# Mutations in a minibinder against a Kickxellomycotina Arf-GAP domain-containing protein

The target is an Arf-GAP domain-containing protein from Kickxellomycotina, and the sequence shown may cover just one domain.

Target sequence: MQERHEKILVAMTKEPANALCADCGQPGPRWASWNIGVFLCIRCSGFHRKMGTHISKVKSISLDVWTAEQIEAIQAKGNAKVNAQYNPNAELHPPPSGDREMEQYIRNKYERRLFMTQSSRVSTPTLTHPILNGSILGPMSMDLAGP

Starting minibinder: NSLLEFYAEILAETARAMRRNLRLIDEELERGGPNSERFQRRVDKLLNYIKIYREVLRVFRAALAAQ

Modelled complex:
């Protein structure tokens, strides 16, 4: 069971988008946030850990035991889908190099959600809610009315 | 510091995994020999833990130096 789960995770990290840390781009991530659905280097996983489990639930690919539900959760996502949601205009928000700056960058990305656009908030790769709840946003508008 | 504690815990866990896998490598060498798939998978797993240990040690030392 656990060897099968580890093989699934390793295979996912061979996909081009998952082969680099979702936040800093360092090659060969061996860590993940299973609820957010990203693969991370050890440094960025440390900053995710500091945000708290209400935001990010960090596990190692090799050291930790994964449940079937956690495997399904990360399989539904991956770095490309999550970055399309949380940082759709990545060229406007390049990751910094310093540790203190990277910690704040990660909080801005996931805790404060400052890099999201109106489109990325409502059109995730998996549908989470409709945008029809009494509010109509212009199709051509870069509207930042969300939080 | 909680980040140093996080790294230290990982180093300790990884060291335990390496020691466990060394024992299993010895057992599988006797059981199936060095060409068996089980022996080779155990060596590959040990190599992966060594890579993790080195990577975590690097960030741990960098965090210590920044204190």
């Amino acid at each position: 069971m656990q060897e099968r789960h580890e093989k699934i995770l390793v295979a996912m990290t061979k996909e081009p988008a998952n082969a680099l840390c979702a936040d800093c781009g360092q090659p060969g991530p061996r860590w993940a946030s299973w609820n957010i659905g990203v693969f991370l280097c050890i440094r960025c996983s440390g900053f995710h850990r500091k945000m708290g489990t209400h935001i990010s639930k960090v596990k190692s690919i090799s050291l930790d035991v994964w449940t079937a539900e956690q495997i399904e959760a990360i399989q539904a996502k991956g770095n490309a889908k999550v970055n399309a949601q949380y940082n759709p205009n990545a060229e406007l928000h390049p990751p910094p190099s310093g540790d203190r700056e990277m910690e704040q960058y990660i909080r801005n990305k996931y805790e404060r959600r400052l890099f999201m656009t109106q489109s990325s908030r409502v059109s995730t790769p998996t549908l989470t809610h409709p945008i029809l709840n009494g509010s109509i946003l212009g199709p051509m508008s870069m509207d930042l009315a969300g939080p | 510091n909680s980040l140093l504690e996080f790294y230290a815990e990982i180093l300790a866990e990884t060291a335990r995994a390496m020691r466990r896998n060394l024992r299993l490598i010895d057992e599988e060498l006797e059981r199936g020999g060095p060409n068996s798939e089980r022996f080779q998978r155990r060596v590959d797993k040990l190599l992966n833990y060594i890579k993790i240990y080195r990577e975590v040690l690097r960030v741990f030392r960098a965090a210590l130096a920044a204190q």

All structures and mutation effects are inferred from a model's prediction of the interface, and none is measured.

## E13K

E13K, in binder helix 1, is predicted to bind better. The glutamate has no stable contact with the target, whereas the lysine lies against target L63 and forms a salt bridge with target D64. Lysine's hydrocarbon stem and positive tip probably suit this loop, where a leucine adjoins an acid. This becomes the best design so far.

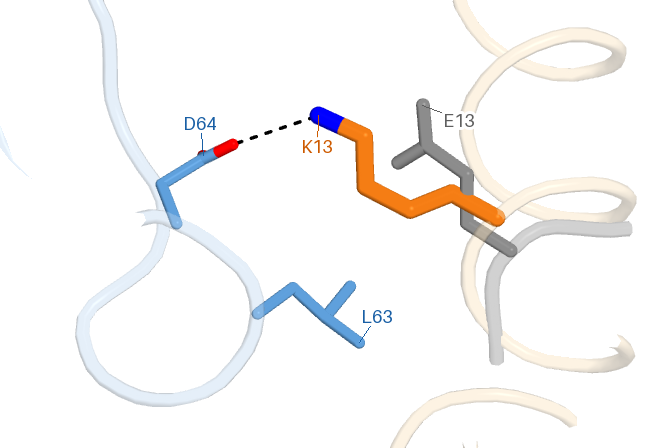
E13K beside target L63 and D64, with the old side chain in gray, the new one in orange and target residues in blue. These views use one predicted model apiece and draw its polar contacts as dashes; some don't hold up in repeat predictions, and the text doesn't count them.

## K13H

With K13H at the same position, the design ranks worse. Histidine still touches target L63 and hydrogen bonds to its backbone, but the salt bridge to target D64 disappears. A shorter, mostly neutral side chain seems a poor substitute for the charge pair, and K13 stays.

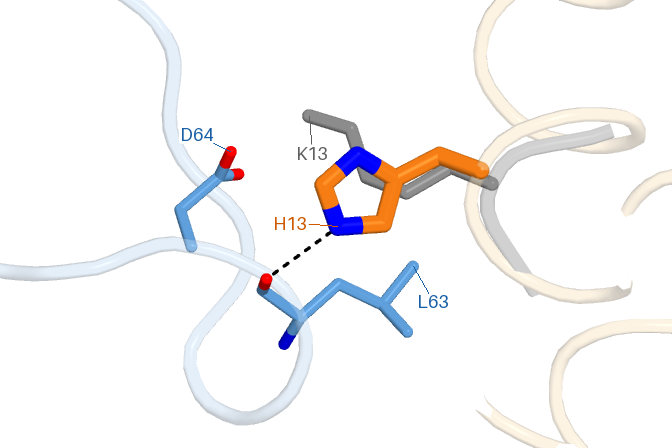
K13H with target L63 and D64.

## Y7F, K13F, Y49F and E55Y

Combining Y7F and K13F in helix 1 with Y49F and E55Y in helix 2 makes binding far less likely, by the model. The complex cannot be placed reliably, so the new contacts are unknown. Binder K13 and E55 had formed salt bridges with target D64 and R30, which uncharged rings cannot keep, while the two tyrosines had touched target I42 and L63. No single mutation can be blamed, and all are dropped.

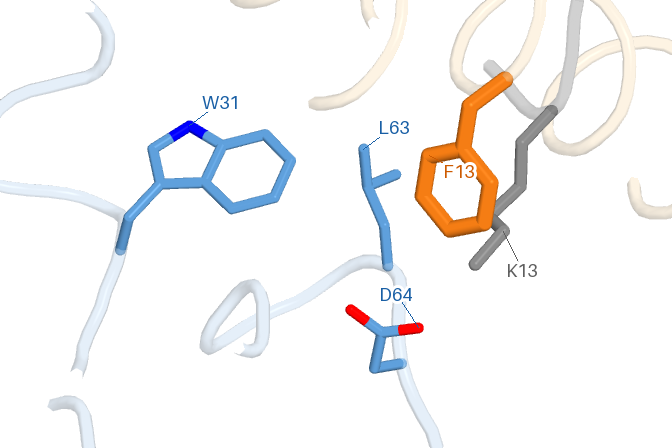
K13F with target W31, L63 and D64.

## F6Q, Y7R, I10V and R41H

F6Q, Y7R and I10V in helix 1, together with R41H in helix 2, are predicted to be deleterious. Binder Q6 keeps phenylalanine's contact with target R49 but loses target G46. Binder R7 trades the contact with target I42 for a hydrogen bond to the backbone of target R43. Binder V10 still meets target W31, and H41 picks up target E3. The new contacts may not repay the loss of two aromatic rings, and the set is discarded.

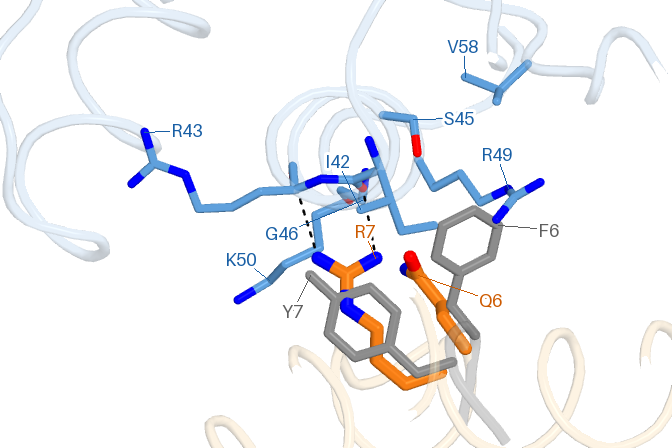
F6Q and Y7R near target I42, R43, G46 and R49.

## F6L, I10V, I52D and R58Y

This design, with F6L and I10V in helix 1 and I52D and R58Y in helix 2, ranks far worse and is not kept. Binder L6 loses target G46, V10 reaches target I42 as well as W31, and Y58 has no lasting contact. Binder D52 gives up isoleucine's contact with target L63 for a salt bridge to target R30 and a hydrogen bond to target S62, while binder N48 loses its own bond to that serine. Removing water from an aspartate at a formerly nonpolar position may cost more than these bonds return, though its effect is not isolated.

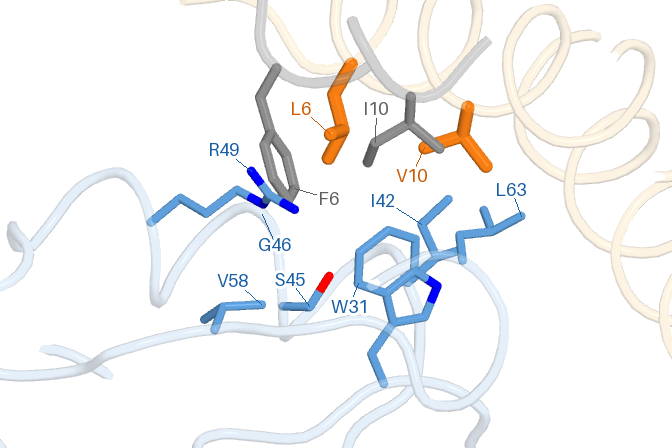
F6L and I10V near target W31, I42, G46 and R49.

## S2Q, L3T, E9W and A17M

The helix 1 mutations S2Q, L3T, E9W and A17M are together predicted to bind far worse. Binder Q2 gains contact with target K50, but T3 only grazes that lysine and loses leucine's contact with target G46. Binder W9 forfeits the salt bridge to target R49, and neither it nor M17 settles against the target. The added bulk apparently offers nothing to offset these losses. The best design so far is unchanged.

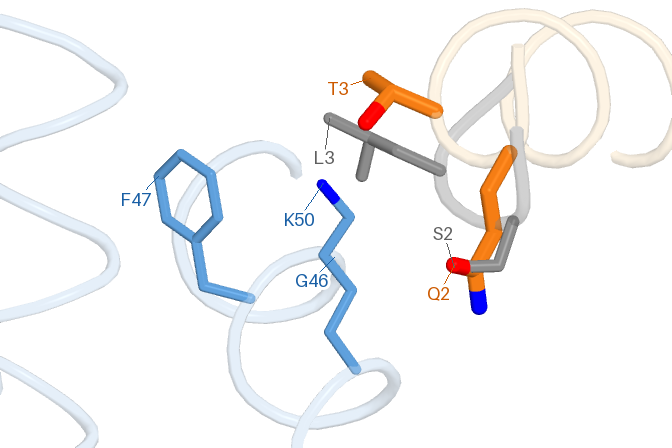
L3T and S2Q with target G46, F47 and K50.

## F6V, K13L, Y49W and R58K

Binding is far less likely, by the model, with F6V and K13L in helix 1 and Y49W and R58K in helix 2. No dependable arrangement of the complex emerges. The set removes the ring that covered target G46 and R49 and the charge that paired with target D64, and enlarges the ring next to target L63. Any of these could contribute, and none is retained.

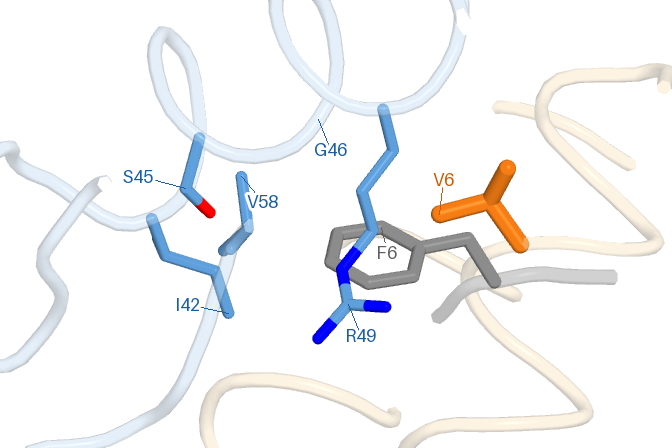
F6V near target S45, G46 and R49.

## E9W, I10M, T14W and V59Y

E9W, I10M and T14W in helix 1, with V59Y in helix 2, rank far worse and are set aside. The binder's position is too uncertain to read contacts. Binder I10, T14 and V59 had rested against target W31, L63 and I42, respectively, so bulkier replacements may crowd the interface. Tryptophan also cannot keep binder E9's salt bridge to target R49.

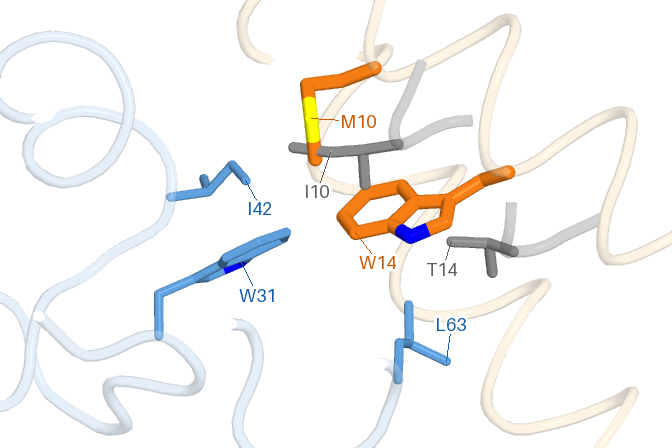
T14W and I10M with target W31, I42 and L63.

## K51R, I52K, E55H and V56P

The helix 2 set K51R, I52K, E55H and V56P is predicted to be strongly deleterious, and the model finds no convincing complex. The mutations add positive charge near target R30, remove the acid that paired with it, and replace nonpolar contacts with target L63 and I42. Proline, lacking a backbone amide hydrogen, may also disrupt the helix. These possibilities cannot be separated, and the set is dropped.

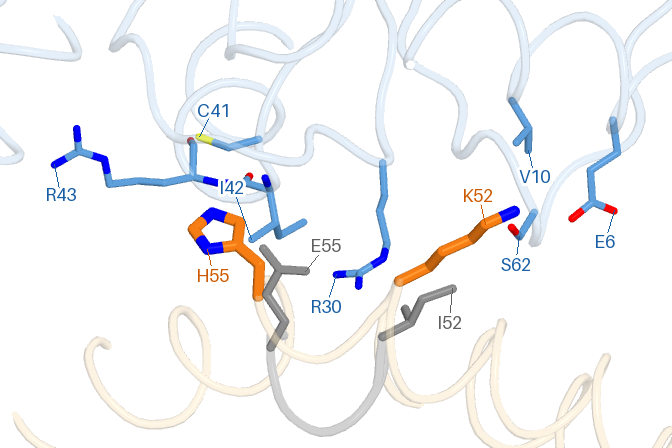
I52K and E55H laid onto the earlier design's pose, near target R30, I42 and S62.

## R58S

R58S, in helix 2, is predicted to be neutral. Arginine only brushes target Q26, and serine makes no consistent contact, which suggests that this position contributes little. The best design so far keeps R58.

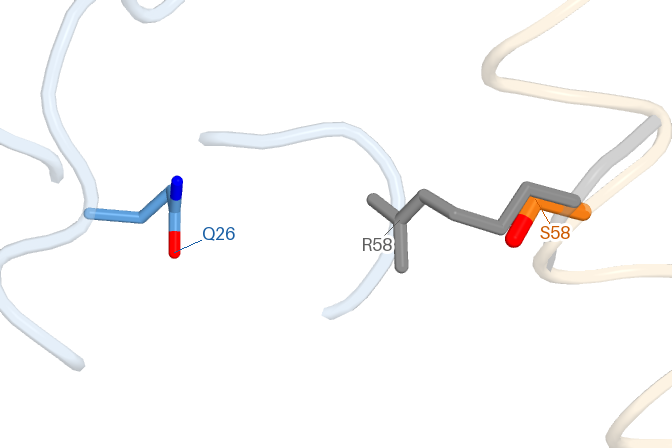
R58S with target Q26.

## Y7N

The single helix 1 mutation Y7N is predicted to bind far worse. Tyrosine had lain against target I42, and with asparagine the model no longer docks the binder confidently. A small polar amide probably cannot cover this hydrophobic side chain as a ring does. Y7 is retained.

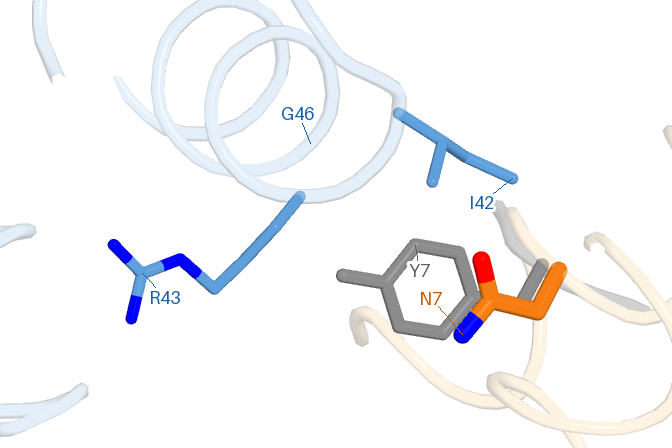
Y7N with target I42, R43 and G46.

## F6Y

F6Y, also in helix 1, ranks better. The ring keeps its contacts with target G46 and R49, and tyrosine adds a hydrogen bond to target S45. Elsewhere, binder N48 gains a hydrogen bond to target R30. The benefit plausibly comes from adding a polar group while preserving the ring's fit over the glycine. Y6 joins K13 in the best design so far.

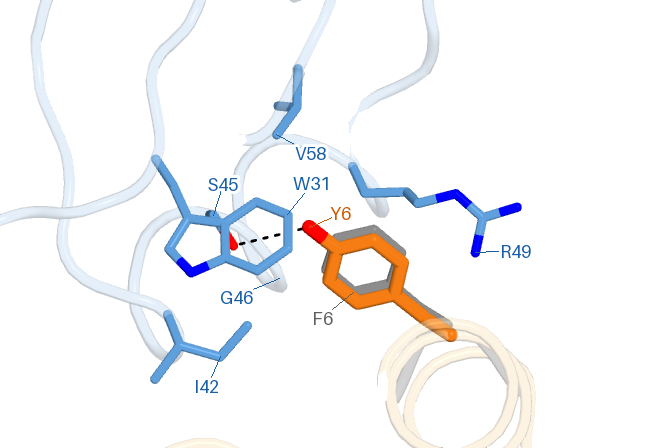
F6Y near target S45, G46 and R49.

## I10L, N48E, Y49D and E55Q

With I10L in helix 1 and N48E, Y49D and E55Q in helix 2, the design is far less likely to bind, by the model. Binder L10 still meets target W31. The salt bridge to target R30 moves from binder position 55 to E48, replacing asparagine's hydrogen bonds to target R30 and S62. Binder D49 hardly reaches target L63, and Y6 loses its bond to target S45. Exchanging a ring for an acid beside a leucine is one likely cost, and the mutations are not carried forward.

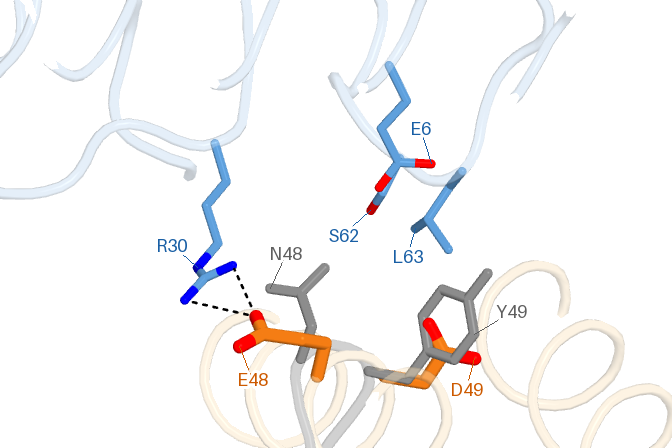
N48E and Y49D with target E6, R30, S62 and L63.

## T14A, N48L, K51E and V56T

T14A in helix 1, with N48L, K51E and V56T in helix 2, is predicted to be beneficial. Binder L48 rests against target R30 in place of hydrogen bonds to target R30 and S62. K51E removes a positive charge close to that arginine, although the glutamate forms no salt bridge. Binder A14 and T56 make lighter contact with target L63 and I42, T56 loses target W31, and binder I52 gains target L63. Relief of repulsion may explain the gain, but no mutation is isolated. All four enter the best design so far.

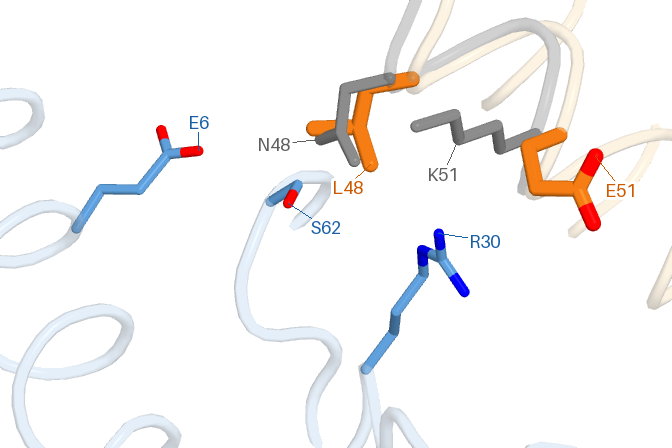
N48L and K51E with target E6, R30 and S62.

## E55V

E55V, in helix 2, ranks about the same. The salt bridge to target R30 gives way to nonpolar contacts with target W31 and I42, and binder I52 shifts from target R30 to W31. The added packing appears to balance the lost charge pair. E55 remains in place.

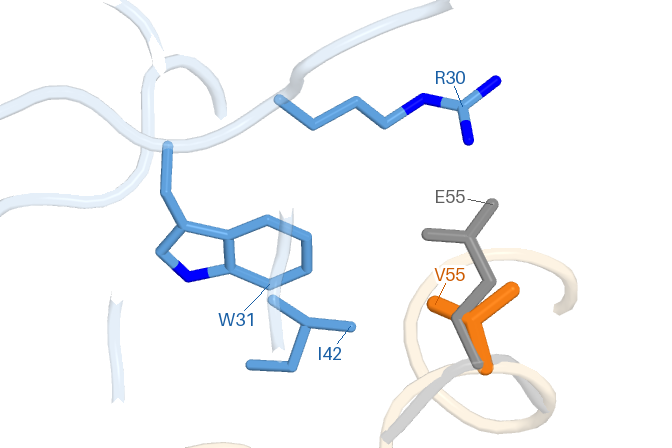
E55V with target R30, W31 and I42.

## L3F

The model predicts far worse binding for L3F, in helix 1. Phenylalanine keeps leucine's contacts with target G46 and K50 and adds target F47. However, binder Y6 no longer lies against target S45, and binder L48 loses target R30. The ring may nudge the binder out of position, but the contacts do not fully explain so large a drop. L3 stays.

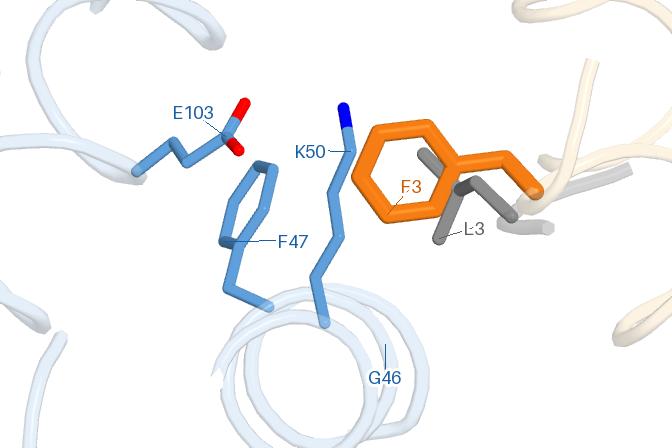
L3F with target G46, F47, K50 and E103.

## L3W, Y6W, E55D and V59W

L3W and Y6W in helix 1, combined with E55D and V59W in helix 2, rank far worse. Binder W6 extends to target W31 and V58 but loses the hydrogen bond to target S45, and W59 adds target D99. Binder W3 loses target G46, and the shorter D55 no longer pairs with target R30. Three tryptophans may be too bulky for a close fit despite their extra contacts, and the set is discarded.

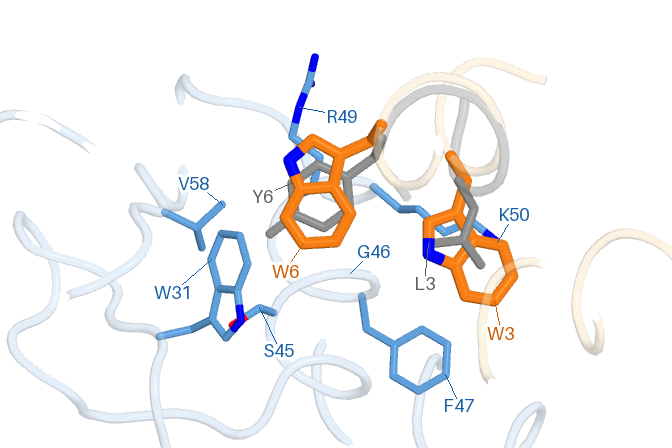
Y6W and L3W near target W31, S45, G46, R49, K50 and V58.

## K13N, A17G, I52M and A62R

This design carries K13N and A17G in helix 1 and I52M and A62R in helix 2, and is predicted to bind worse. Binder N13 loses both target L63 and D64, and G17 makes no contact. Binder M52 keeps target L63 but exchanges target R30 for W31. Binder R62 forms a salt bridge with target D99 while approaching the like charge of target R43. Losing the lysine is a plausible cause, given the K13H result, and none of the four is kept.

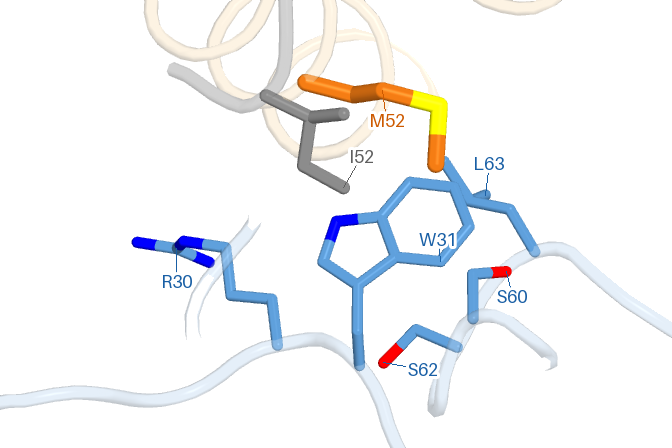
I52M near target R30, W31, S62 and L63.

## T56S

T56S, in helix 2, makes binding less likely, by the model. Both side chains only skim target I42, and binder I10 and I52 even gain contacts with target I42 and W31, respectively. The contacts do not account for the decline, and T56 is retained.

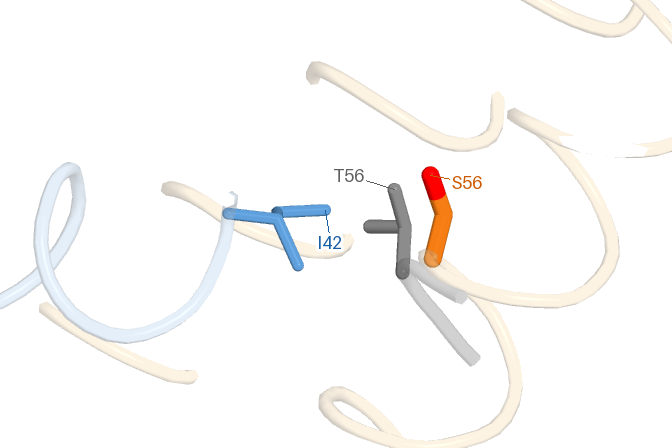
T56S with target I42.

## The resulting design

The best design overall carries F6Y, E13K, T14A, N48L, K51E and V56T. It ranks far better than the start, and its interface is predicted with confidence.

Final sequence: NSLLEYYAEILAKAARAMRRNLRLIDEELERGGPNSERFQRRVDKLLLYIEIYRETLRVFRAALAAQ

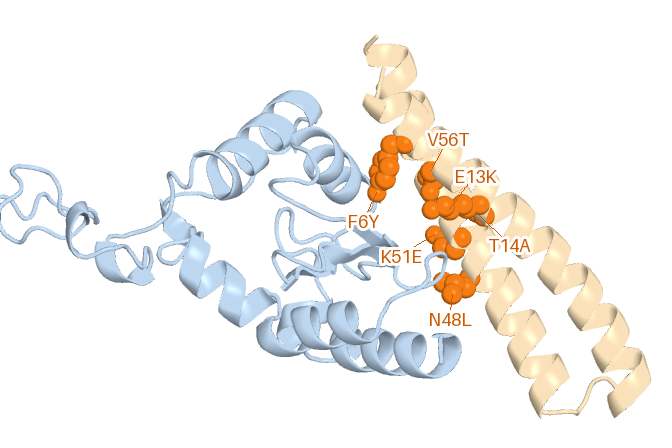
The final complex, with the target in pale blue, the binder in pale orange and side chains that differ from the start as orange spheres.

## What the predictions favor

Along the target helix bearing I42, S45, G46, R49 and K50, the predictions favor leucine at binder position 3 and tyrosines at 6 and 7. Y6 combines ring packing with a hydrogen bond, and Y7 covers target I42. At the target's L63 and D64 loop, they favor a long, positive side chain, supplied by binder K13.

Binder I10, Y49, I52 and V59 provide nonpolar contact with target W31, L63 and I42, and binder K45 pairs with target E6, although none is varied alone. Near target R30, binder L48 and E51 are favored as part of a group, suggesting that positive charge is best kept away. Binder position 55 accepts either glutamate for a salt bridge or valine for packing, position 56 prefers threonine to serine, and position 58 tolerates serine.

The predictions argue against phenylalanine at binder position 3, a small polar residue at 7 and loss of the charge at 13. Less certainly, they disfavor several bulky substitutions at once, charges at the nonpolar positions 49 and 52, and proline within helix 2.